User: The target is a GyrI-like domain-containing protein.

Target sequence: METSHVELQEIPVLRVRADMKGKGPSAAFNLLESKLPTIKGRKFYGTFQPTPDGEEYYACVVRVDSDDPRKMQLETGTIPGGWYARSKLMDWEKHLSKLPSLVEEMARTHDVDSNRPSLEFYRSQAEMHLFLPVKSHPAIEAK

Starting minibinder: MRRADAGALKIMTVRFVLAAKGLRKAGVSEEEFKREFKELAEIIYERLSKNNEQIAEEFYDFAKKFFN

Computed backbone of the complex, before any changes:
């Protein structure tokens, strides 16, 4: 797996907080999707922030101009901008066994920024991107 | 739903790996480390298996290396 570094702009989202001690992220994505008129063409992220008291996870969808958060009864939020280490996982449904080792490798080889969440981006049925927030990297800053 | 399954696996792996980094920094004994992480792995396995047995198995196969 090849890991690259990318700078993201802040991403406005609609989101549902997962109950990490209950039904978890699956229920949060189900609820989020149920409040959309269509899921076609929408971009979904999961955001995860470990905290001293546990975890914070949001199921997120990128906002589009036609969204009306109050009418949809969805919380607004943002995915923080900044530098991330990114890895692409192709055919991720067939390679779920590789996911834990990939996360471990990314966390071991980078200076993770604990002030921002890790992300997963579901680009398509076959393509998922994993992001770990990183403190600045000398090679990236040299640009 | 498959997105949520991959999400849950990623989340629990991040939790597990970051906890391991923290305990190693704290300098706990190898016996304490293995015990704590076997217990954590079993808690996570039970939570994941309620929704998707395959995901729970993938996580546990990964987690074994921390206490075996």
């Amino acid at each position: 797996m090849e890991t690259s570094h990318v700078e993201l702009q802040e991403i406005p989202v609609l989101r549902v907080r997962a109950d990490m001690k209950g039904k978890g992220p699956s229920a949060a994505f189900n609820l989020l999707e149920s409040k959309l008129p269509t899921i076609k063409g929408r971009k979904f992220y999961g955001t995860f922030q470990p905290t001293p008291d546990g975890e914070e996870y949001y199921a997120c969808v990128v906002r589009v101009d036609s969204d009306d958060p109050r009418k949809m009864q969805l919380e607004t939020g943002t995915i923080p901008g900044g530098w991330y280490a990114r890895s692409k996982l192709m055919d991720w449904e067939k390679h779920l066994s590789k996911l834990p080792s990939l996360v471990e490798e990314m966390a071991r080889t980078h200076d993770v920024d604990s002030n921002r969440p890790s992300l997963e981006f579901y680009r398509s049925q076959a393509e998922m991107h994993l992001f770990l927030p990183v403190k600045s990297h000398p090679a990236i800053e040299a640009k | 739903m498959r997105r949520a399954d991959a999400g849950a696996l990623k989340i629990m792996t991040v939790r597990f790996v970051l906890a391991a980094k923290g305990l190693r920094k704290a300098g706990v004994s190898e016996e304490e480390f293995k015990r704590e992480f076997k217990e954590l792995a079993e808690i996570i396995y039970e939570r994941l298996s309620k929704n998707n047995e395959q995901i729970a198995e993938e996580f546990y196969d990964f987690a074994k290396k921390f206490f075996n």

Model: Every structure and verdict on binding here is predicted from a model of the interface, not measured.

User: What does A8G + L9A do in the binder's first helix?

Model: The starting design has no reliable placement on the target, so neither residue has assignable contacts. The calculation disfavors this variant. It also lacks a reliable placement, leaving no contacts to explain the result.

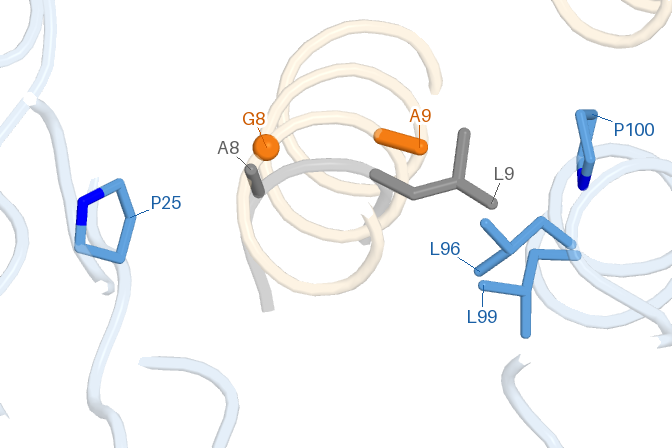
A8G + L9A near target P25, L96, L99 and P100, with old side chains gray, new ones orange and target residues blue. Dashes in these pictures mark polar contacts in a single prediction; some don't hold up in repeat predictions, and the text doesn't count them.

User: And L9V alone?

Model: L9 still has no defined partners, and the calculation rates the variant about level with the start. Its placement remains uncertain, so the start stays as the working design.

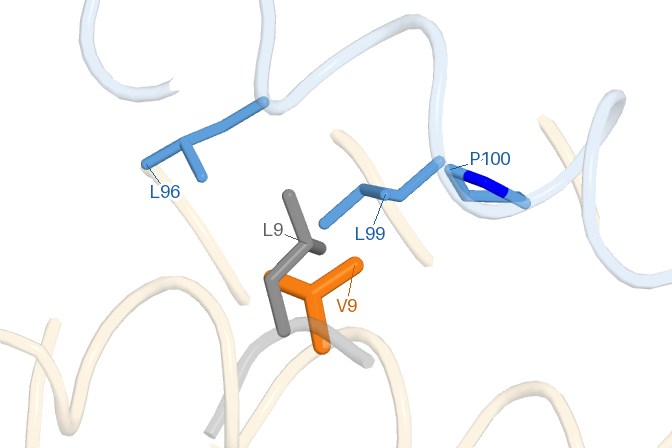
L9V beside target L96, L99 and P100.

User: What about I11S, in the same helix?

Model: The contacts of I11 are likewise unknown. This replacement is strongly favored and enters the working design. The binder now takes a well-defined position, with S11 against target F48. Serine probably fits where a bulkier, branched side chain keeps the helix from settling.

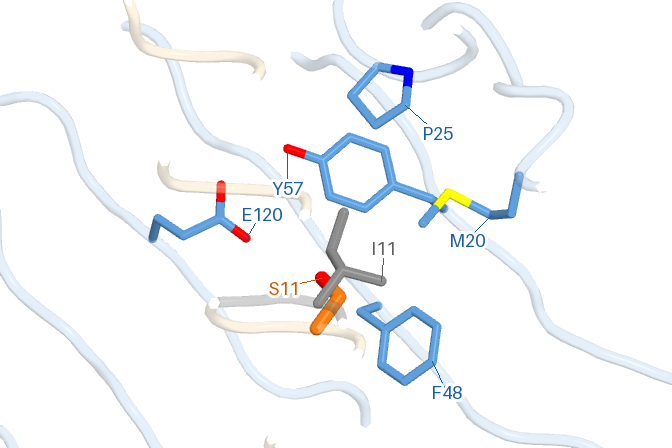
I11S among target M20, P25, F48, Y57 and E120.

User: How does R3N + S11V compare with that?

Model: R3 forms a salt bridge with target E33, lies against W92 and Y122, and makes a backbone hydrogen bond to Y122. S11 touches target F48. The pair is strongly disfavored. N3 retains only W92, while V11 meets target M20, F48 and Y57, and binder M12 loses F48. Lost anchoring, crowding by valine or both could be responsible.

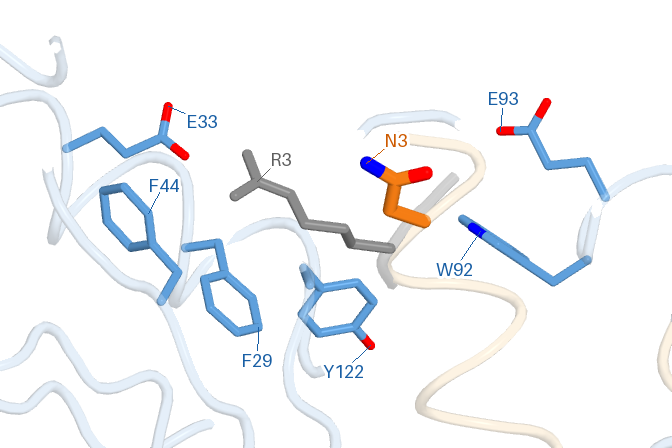
R3N with target F29, E33, F44, W92, E93 and Y122.

User: Suppose the replacement is R3Y.

Model: This again removes the arginine touching target E33, W92 and Y122. The calculation has no real preference, so R3 stays. Tyrosine keeps the backbone bond and nestles among target F29, F44, W92 and Y122, suggesting that aromatic contact can compensate for the salt bridge.

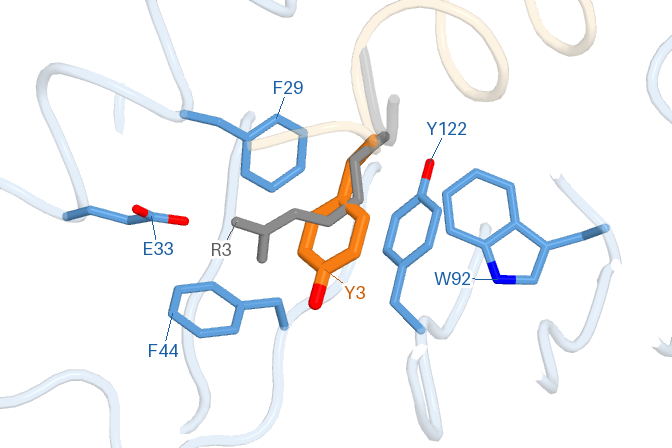
R3Y with target F29, E33, F44, W92 and Y122.

User: What happens with M1N + T13F?

Model: M1, at the binder's tip, has no lasting contact, while T13 in the first helix rests on target P100 and V103. The calculation heavily disfavors the variant, which no longer has a dependable placement. Phenylalanine may be too large against that target helix, though its effect cannot be separated from that of M1N.

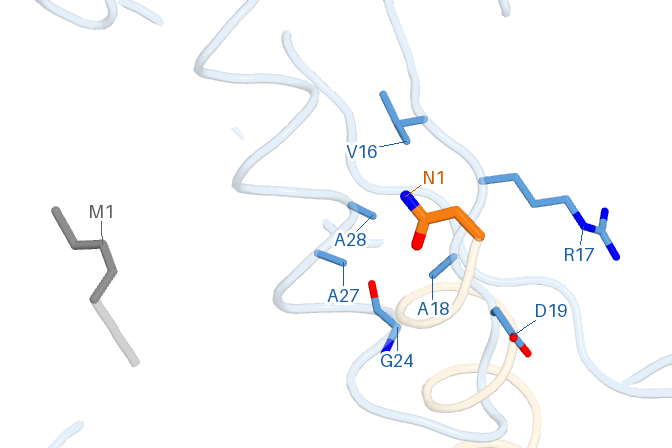
M1N, with the variant overlaid on the earlier design's pose, near target V16, R17, A18, D19, G24, A27 and A28.

User: And R2K, at the start of the first helix?

Model: R2 only grazes target W92 and E93. The replacement is neither favored nor disfavored and is not kept. Lysine touches both more fully, but it carries the same charge and probably plays much the same role.

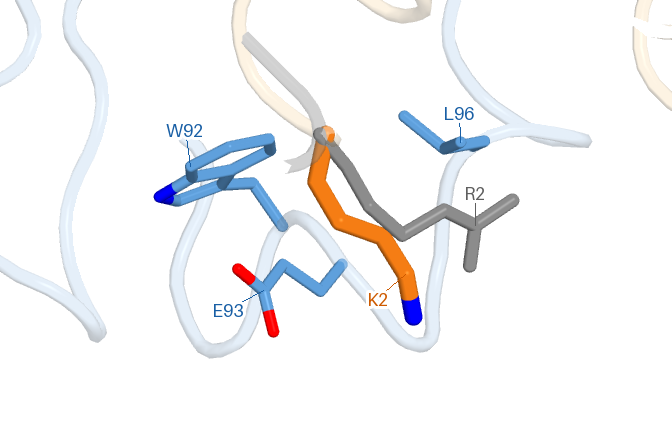
R2K beside target W92, E93 and L96.

User: What does V14L do farther along?

Model: V14 touches target F48 and V103. The prediction is essentially unchanged, and valine stays. Leucine keeps V103 and trades F48 for target L132, while binder K10 also reaches V103. This looks like an even exchange of hydrophobic contacts.

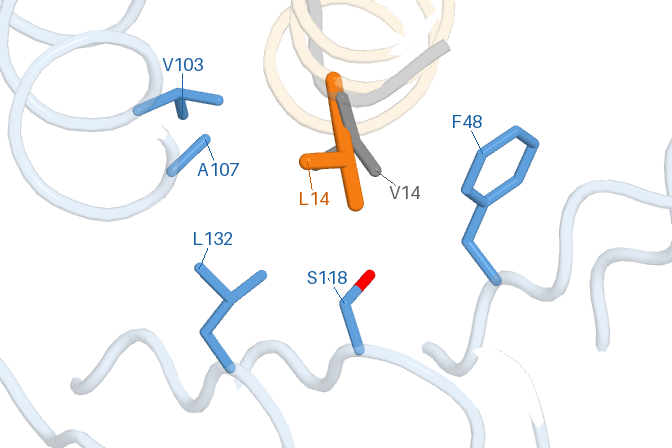
V14L among target F48, V103, A107, S118 and L132.

User: How about R2T + S11A?

Model: R2 brushes target W92 and E93, and S11 sits against F48. The calculation treats the variant as roughly equivalent, leaving the working design as it is. T2 skims W92, A11 meets target F48 and Y57, and binder K10 gains target L99. Alanine's acceptance suggests that small size matters more at position 11 than the hydroxyl does.

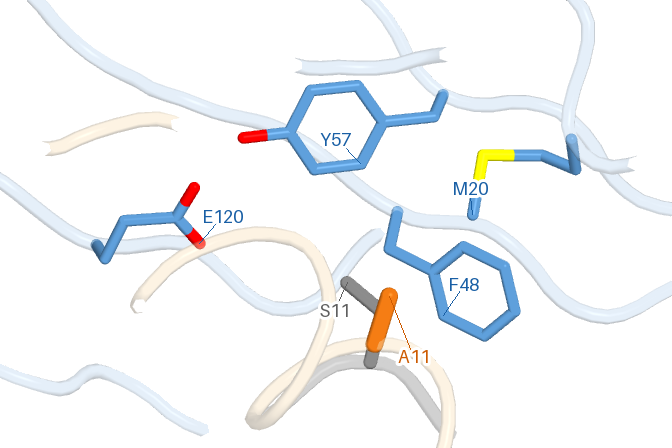
S11A with target M20, F48, Y57 and E120.

User: What comes of L9F?

Model: In the working design, L9 lies on a hydrophobic patch formed by target L96, L99 and P100. The replacement is disfavored by the calculation. Phenylalanine touches the same residues, but contacts shift elsewhere. Binder A8 gains target P25 and binder V17 gains target V103, while binder R3 loses target W92 and binder F62 loses target S101. The larger ring may tilt the binder away from its preferred seat.

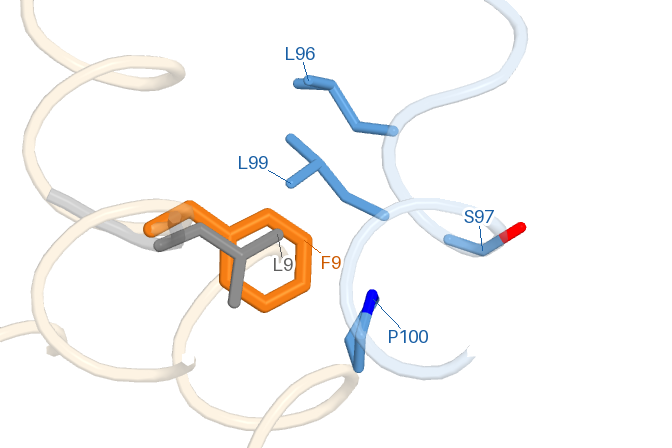
L9F against target L96, S97, L99 and P100.

User: And V17N, later in the first helix?

Model: V17 leans on target E104. The calculation strongly disfavors asparagine here. N17 still touches E104 and adds target A107, while neighboring binder L18 moves from target V112 to P50. Asparagine is a poor helix former, and partly burying its amide without a new hydrogen bond may be costly.

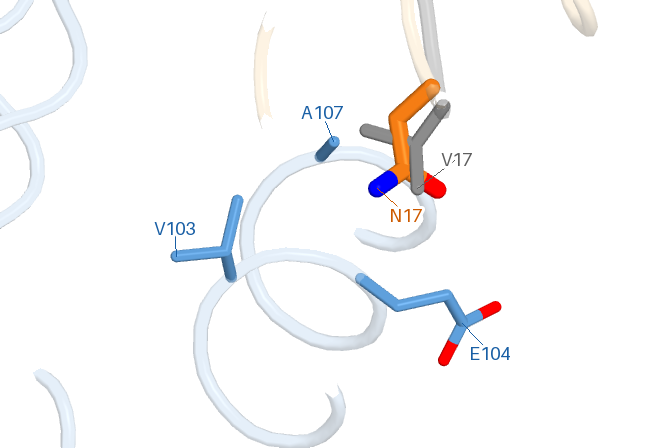
V17N near target V103, E104 and A107.

User: How does S11Y fare?

Model: Serine's only partner is target F48. Tyrosine is disfavored by a wide margin. It reaches target M20, P25, F48, E55 and Y57, but binder A4 loses P25 and binder M12 loses F48. The ring seems to gain its contacts by displacing the helix, consistent with a site that has little room.

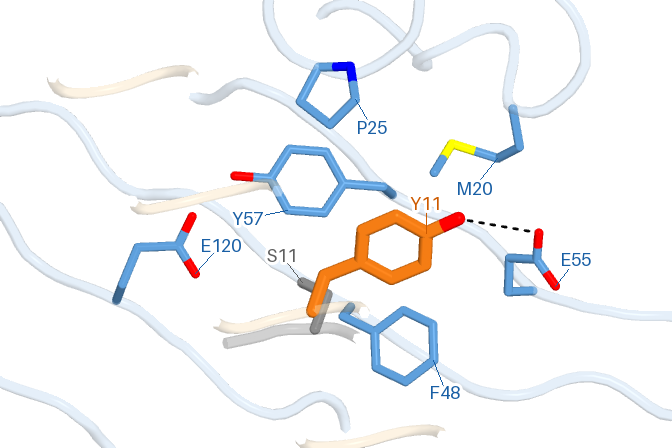
S11Y among target M20, P25, F48, E55, Y57 and E120.

User: What about A4G + E58I?

Model: A4, in the first helix, touches target P25 and S26, and E58, in the third, touches target S97. The calculation favors the pair, and both replacements join the working design. G4 only skims target P25, S26 and F29, while I58 covers target L96, S97 and P100. Binder R3 gains F29, binder A8 gains P25, and binder D5 forms a hydrogen bond to S26. Glycine may let the first helix sit closer, and isoleucine probably suits the largely nonpolar patch better than glutamate does. Neither is tested alone, so the gain belongs to the pair.

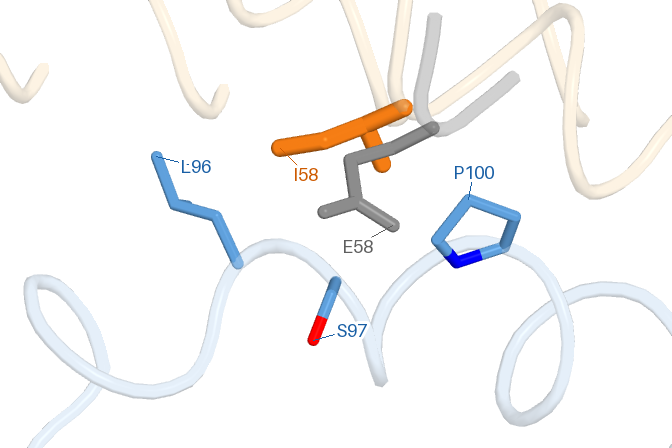
E58I beside target L96, S97 and P100.

User: What does K50I + N51T do in the second helix?

Model: K50 donates a hydrogen bond to the backbone of target K21 and rests on target G22, while N51 lightly touches the target from G22 through P25. This variant is heavily disfavored. Neither new residue holds a lasting contact. The hydrogen bond from binder D5 to target S26 also disappears, as do the salt bridge from binder R47 to target E55 and the contact of binder I58 with target L96. The original polar pair probably steadies the binder against this target loop, and isoleucine cannot supply lysine's hydrogen bond.

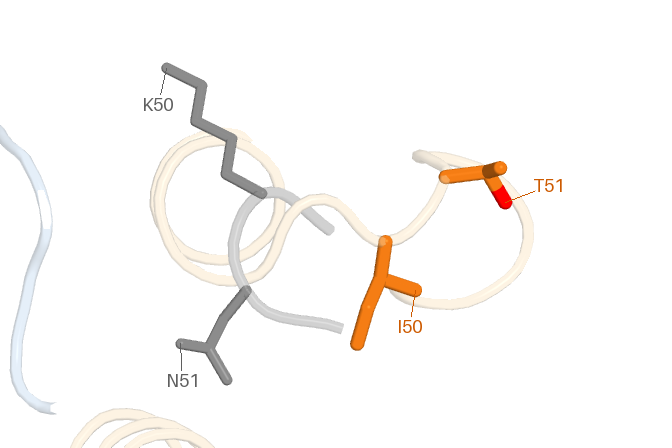
K50I + N51T, with the earlier binder overlaid on the new pose and no target residue near enough to be drawn.

User: And R47L + I58V?

Model: R47, in the second helix, pairs with target E55 but also lies near the positive charge of target K21. I58 touches target L96, S97 and P100. The calculation finds little difference, so neither replacement is kept. L47 rests on target K21, V58 retains only P100, and binder N51 gains a hydrogen bond to the backbone of target G22 and contact with target K23. Reduced repulsion and the new bond may offset the lost salt bridge and packing.

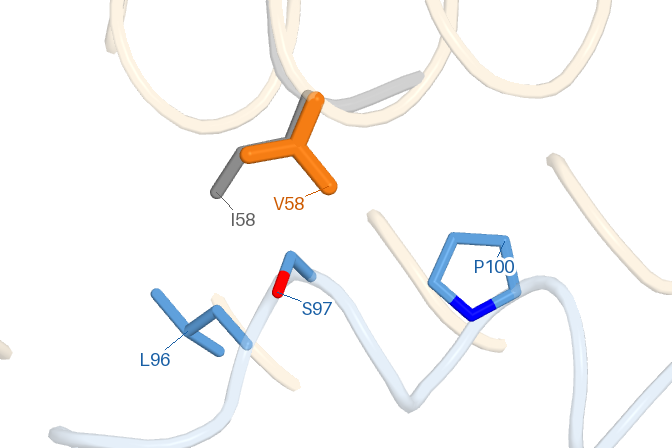
I58V beside target L96, S97 and P100.

User: How does T13R + R15M compare?

Model: Both sit in the first helix, T13 against target P100 and V103, and R15 against target F48 with a salt bridge to E55. The calculation strongly disfavors the variant. R13 keeps threonine's partners, adding a hydrogen bond to the P100 backbone and a salt bridge with target E104. M15 touches F48 and E55 without a charge pair. Meanwhile, binder K10 and K21 lose hydrogen bonds to the backbones of target S118 and H110, respectively, and binder L18 loses target V112. A long side chain at position 13 may wedge the helix outward, although R15M could also contribute.

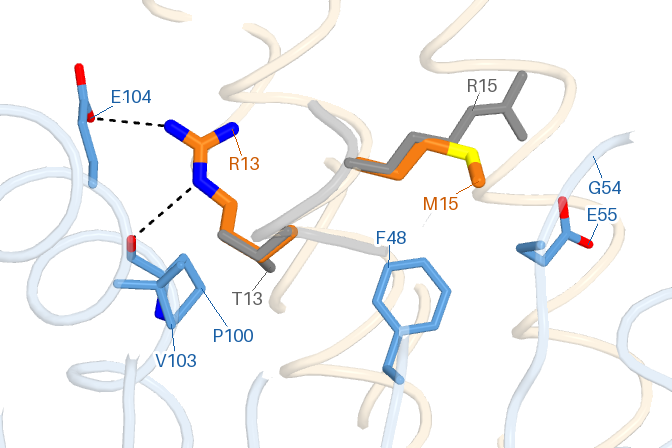
T13R + R15M with target F48, G54, E55, P100, V103 and E104.

User: What happens with R15T + F37M?

Model: R15 touches target F48 and pairs with target E55, while F37, in the second helix, has no persistent target contact. This variant is favored by the calculation and becomes the working design. T15 just grazes F48, and M37 likewise has no steady partner on the target. The contacts do not explain the gain or show which replacement supplies it, but the salt bridge at position 15 appears dispensable.

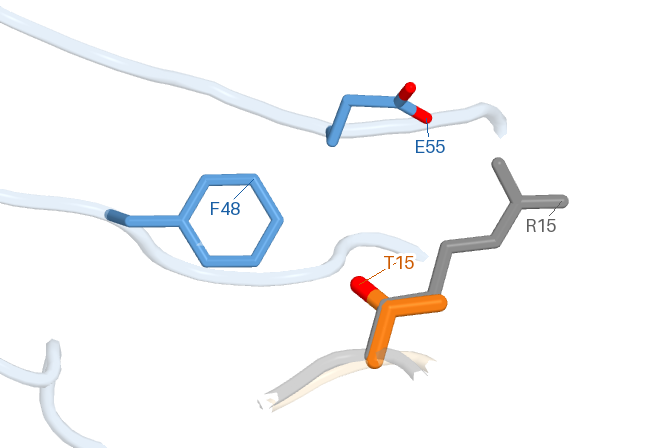
R15T near target F48 and E55.

User: And R3L + A6I, in the first helix?

Model: R3 now lies among target F29, F44, W92 and Y122, with its salt bridge to E33 and backbone bond to Y122. A6 touches target W92 and M128. The variant comes out about even and is not carried forward. L3 keeps F29, F44, Y122 and the backbone bond but gives up E33 and W92. I6 keeps alanine's partners and adds target L96 and Y122, which may balance those losses.

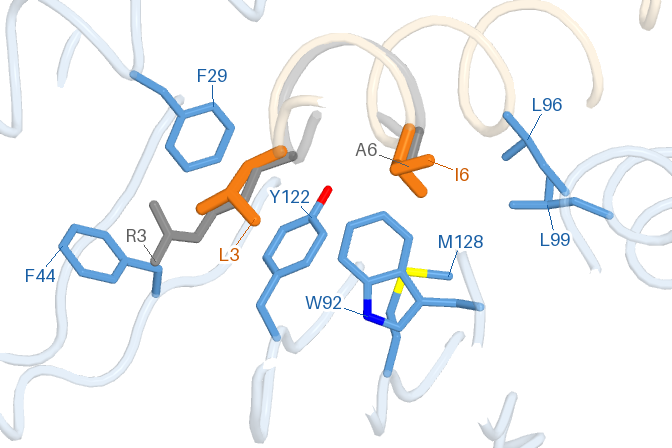
R3L + A6I among target F29, F44, W92, L96, L99, Y122 and M128.

User: Which design ranks highest overall?

Model: It is the working design carrying A4G + I11S + R15T + F37M + E58I. The calculation favors it strongly over the start, and its interface is predicted with confidence.

Final minibinder: MRRGDAGALKSMTVTFVLAAKGLRKAGVSEEEFKREMKELAEIIYERLSKNNEQIAEIFYDFAKKFFN

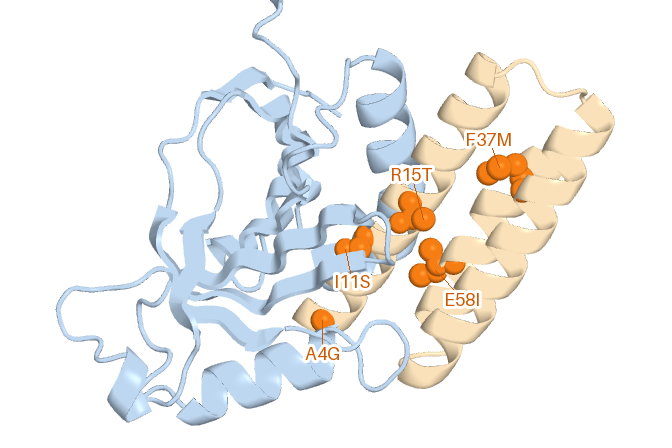
The whole final complex, with the target pale blue, the binder pale orange and the side chains that differ from the start as orange spheres.

User: What does this target want from a binder?

Model: The predictions favor a closely seated first helix. The clearest preference is for a small residue, serine or alanine, at binder position 11, facing target F48. Position 3 suits arginine or tyrosine against the target's aromatic F29, F44, W92 and Y122. Leucine at 9, threonine at 13, valine or leucine at 14 and valine at 17 follow the target helix from L96 to E104. Binder K10 bonds to target S118 and E120 in the model, though no variant tests it.

The other helices add support. The favored design keeps polar K50 and N51 by the target loop around G22, and places isoleucine at 58 on target L96, S97 and P100, a choice favored together with glycine at 4.

The predictions argue against bulk at 11, phenylalanine at 9 and asparagine at 17. Paired replacements also caution against large residues at 13, asparagine at 3 and giving up K50 and N51. Extra contacts at one position tend not to be favored when they cost contacts along the rest of the interface.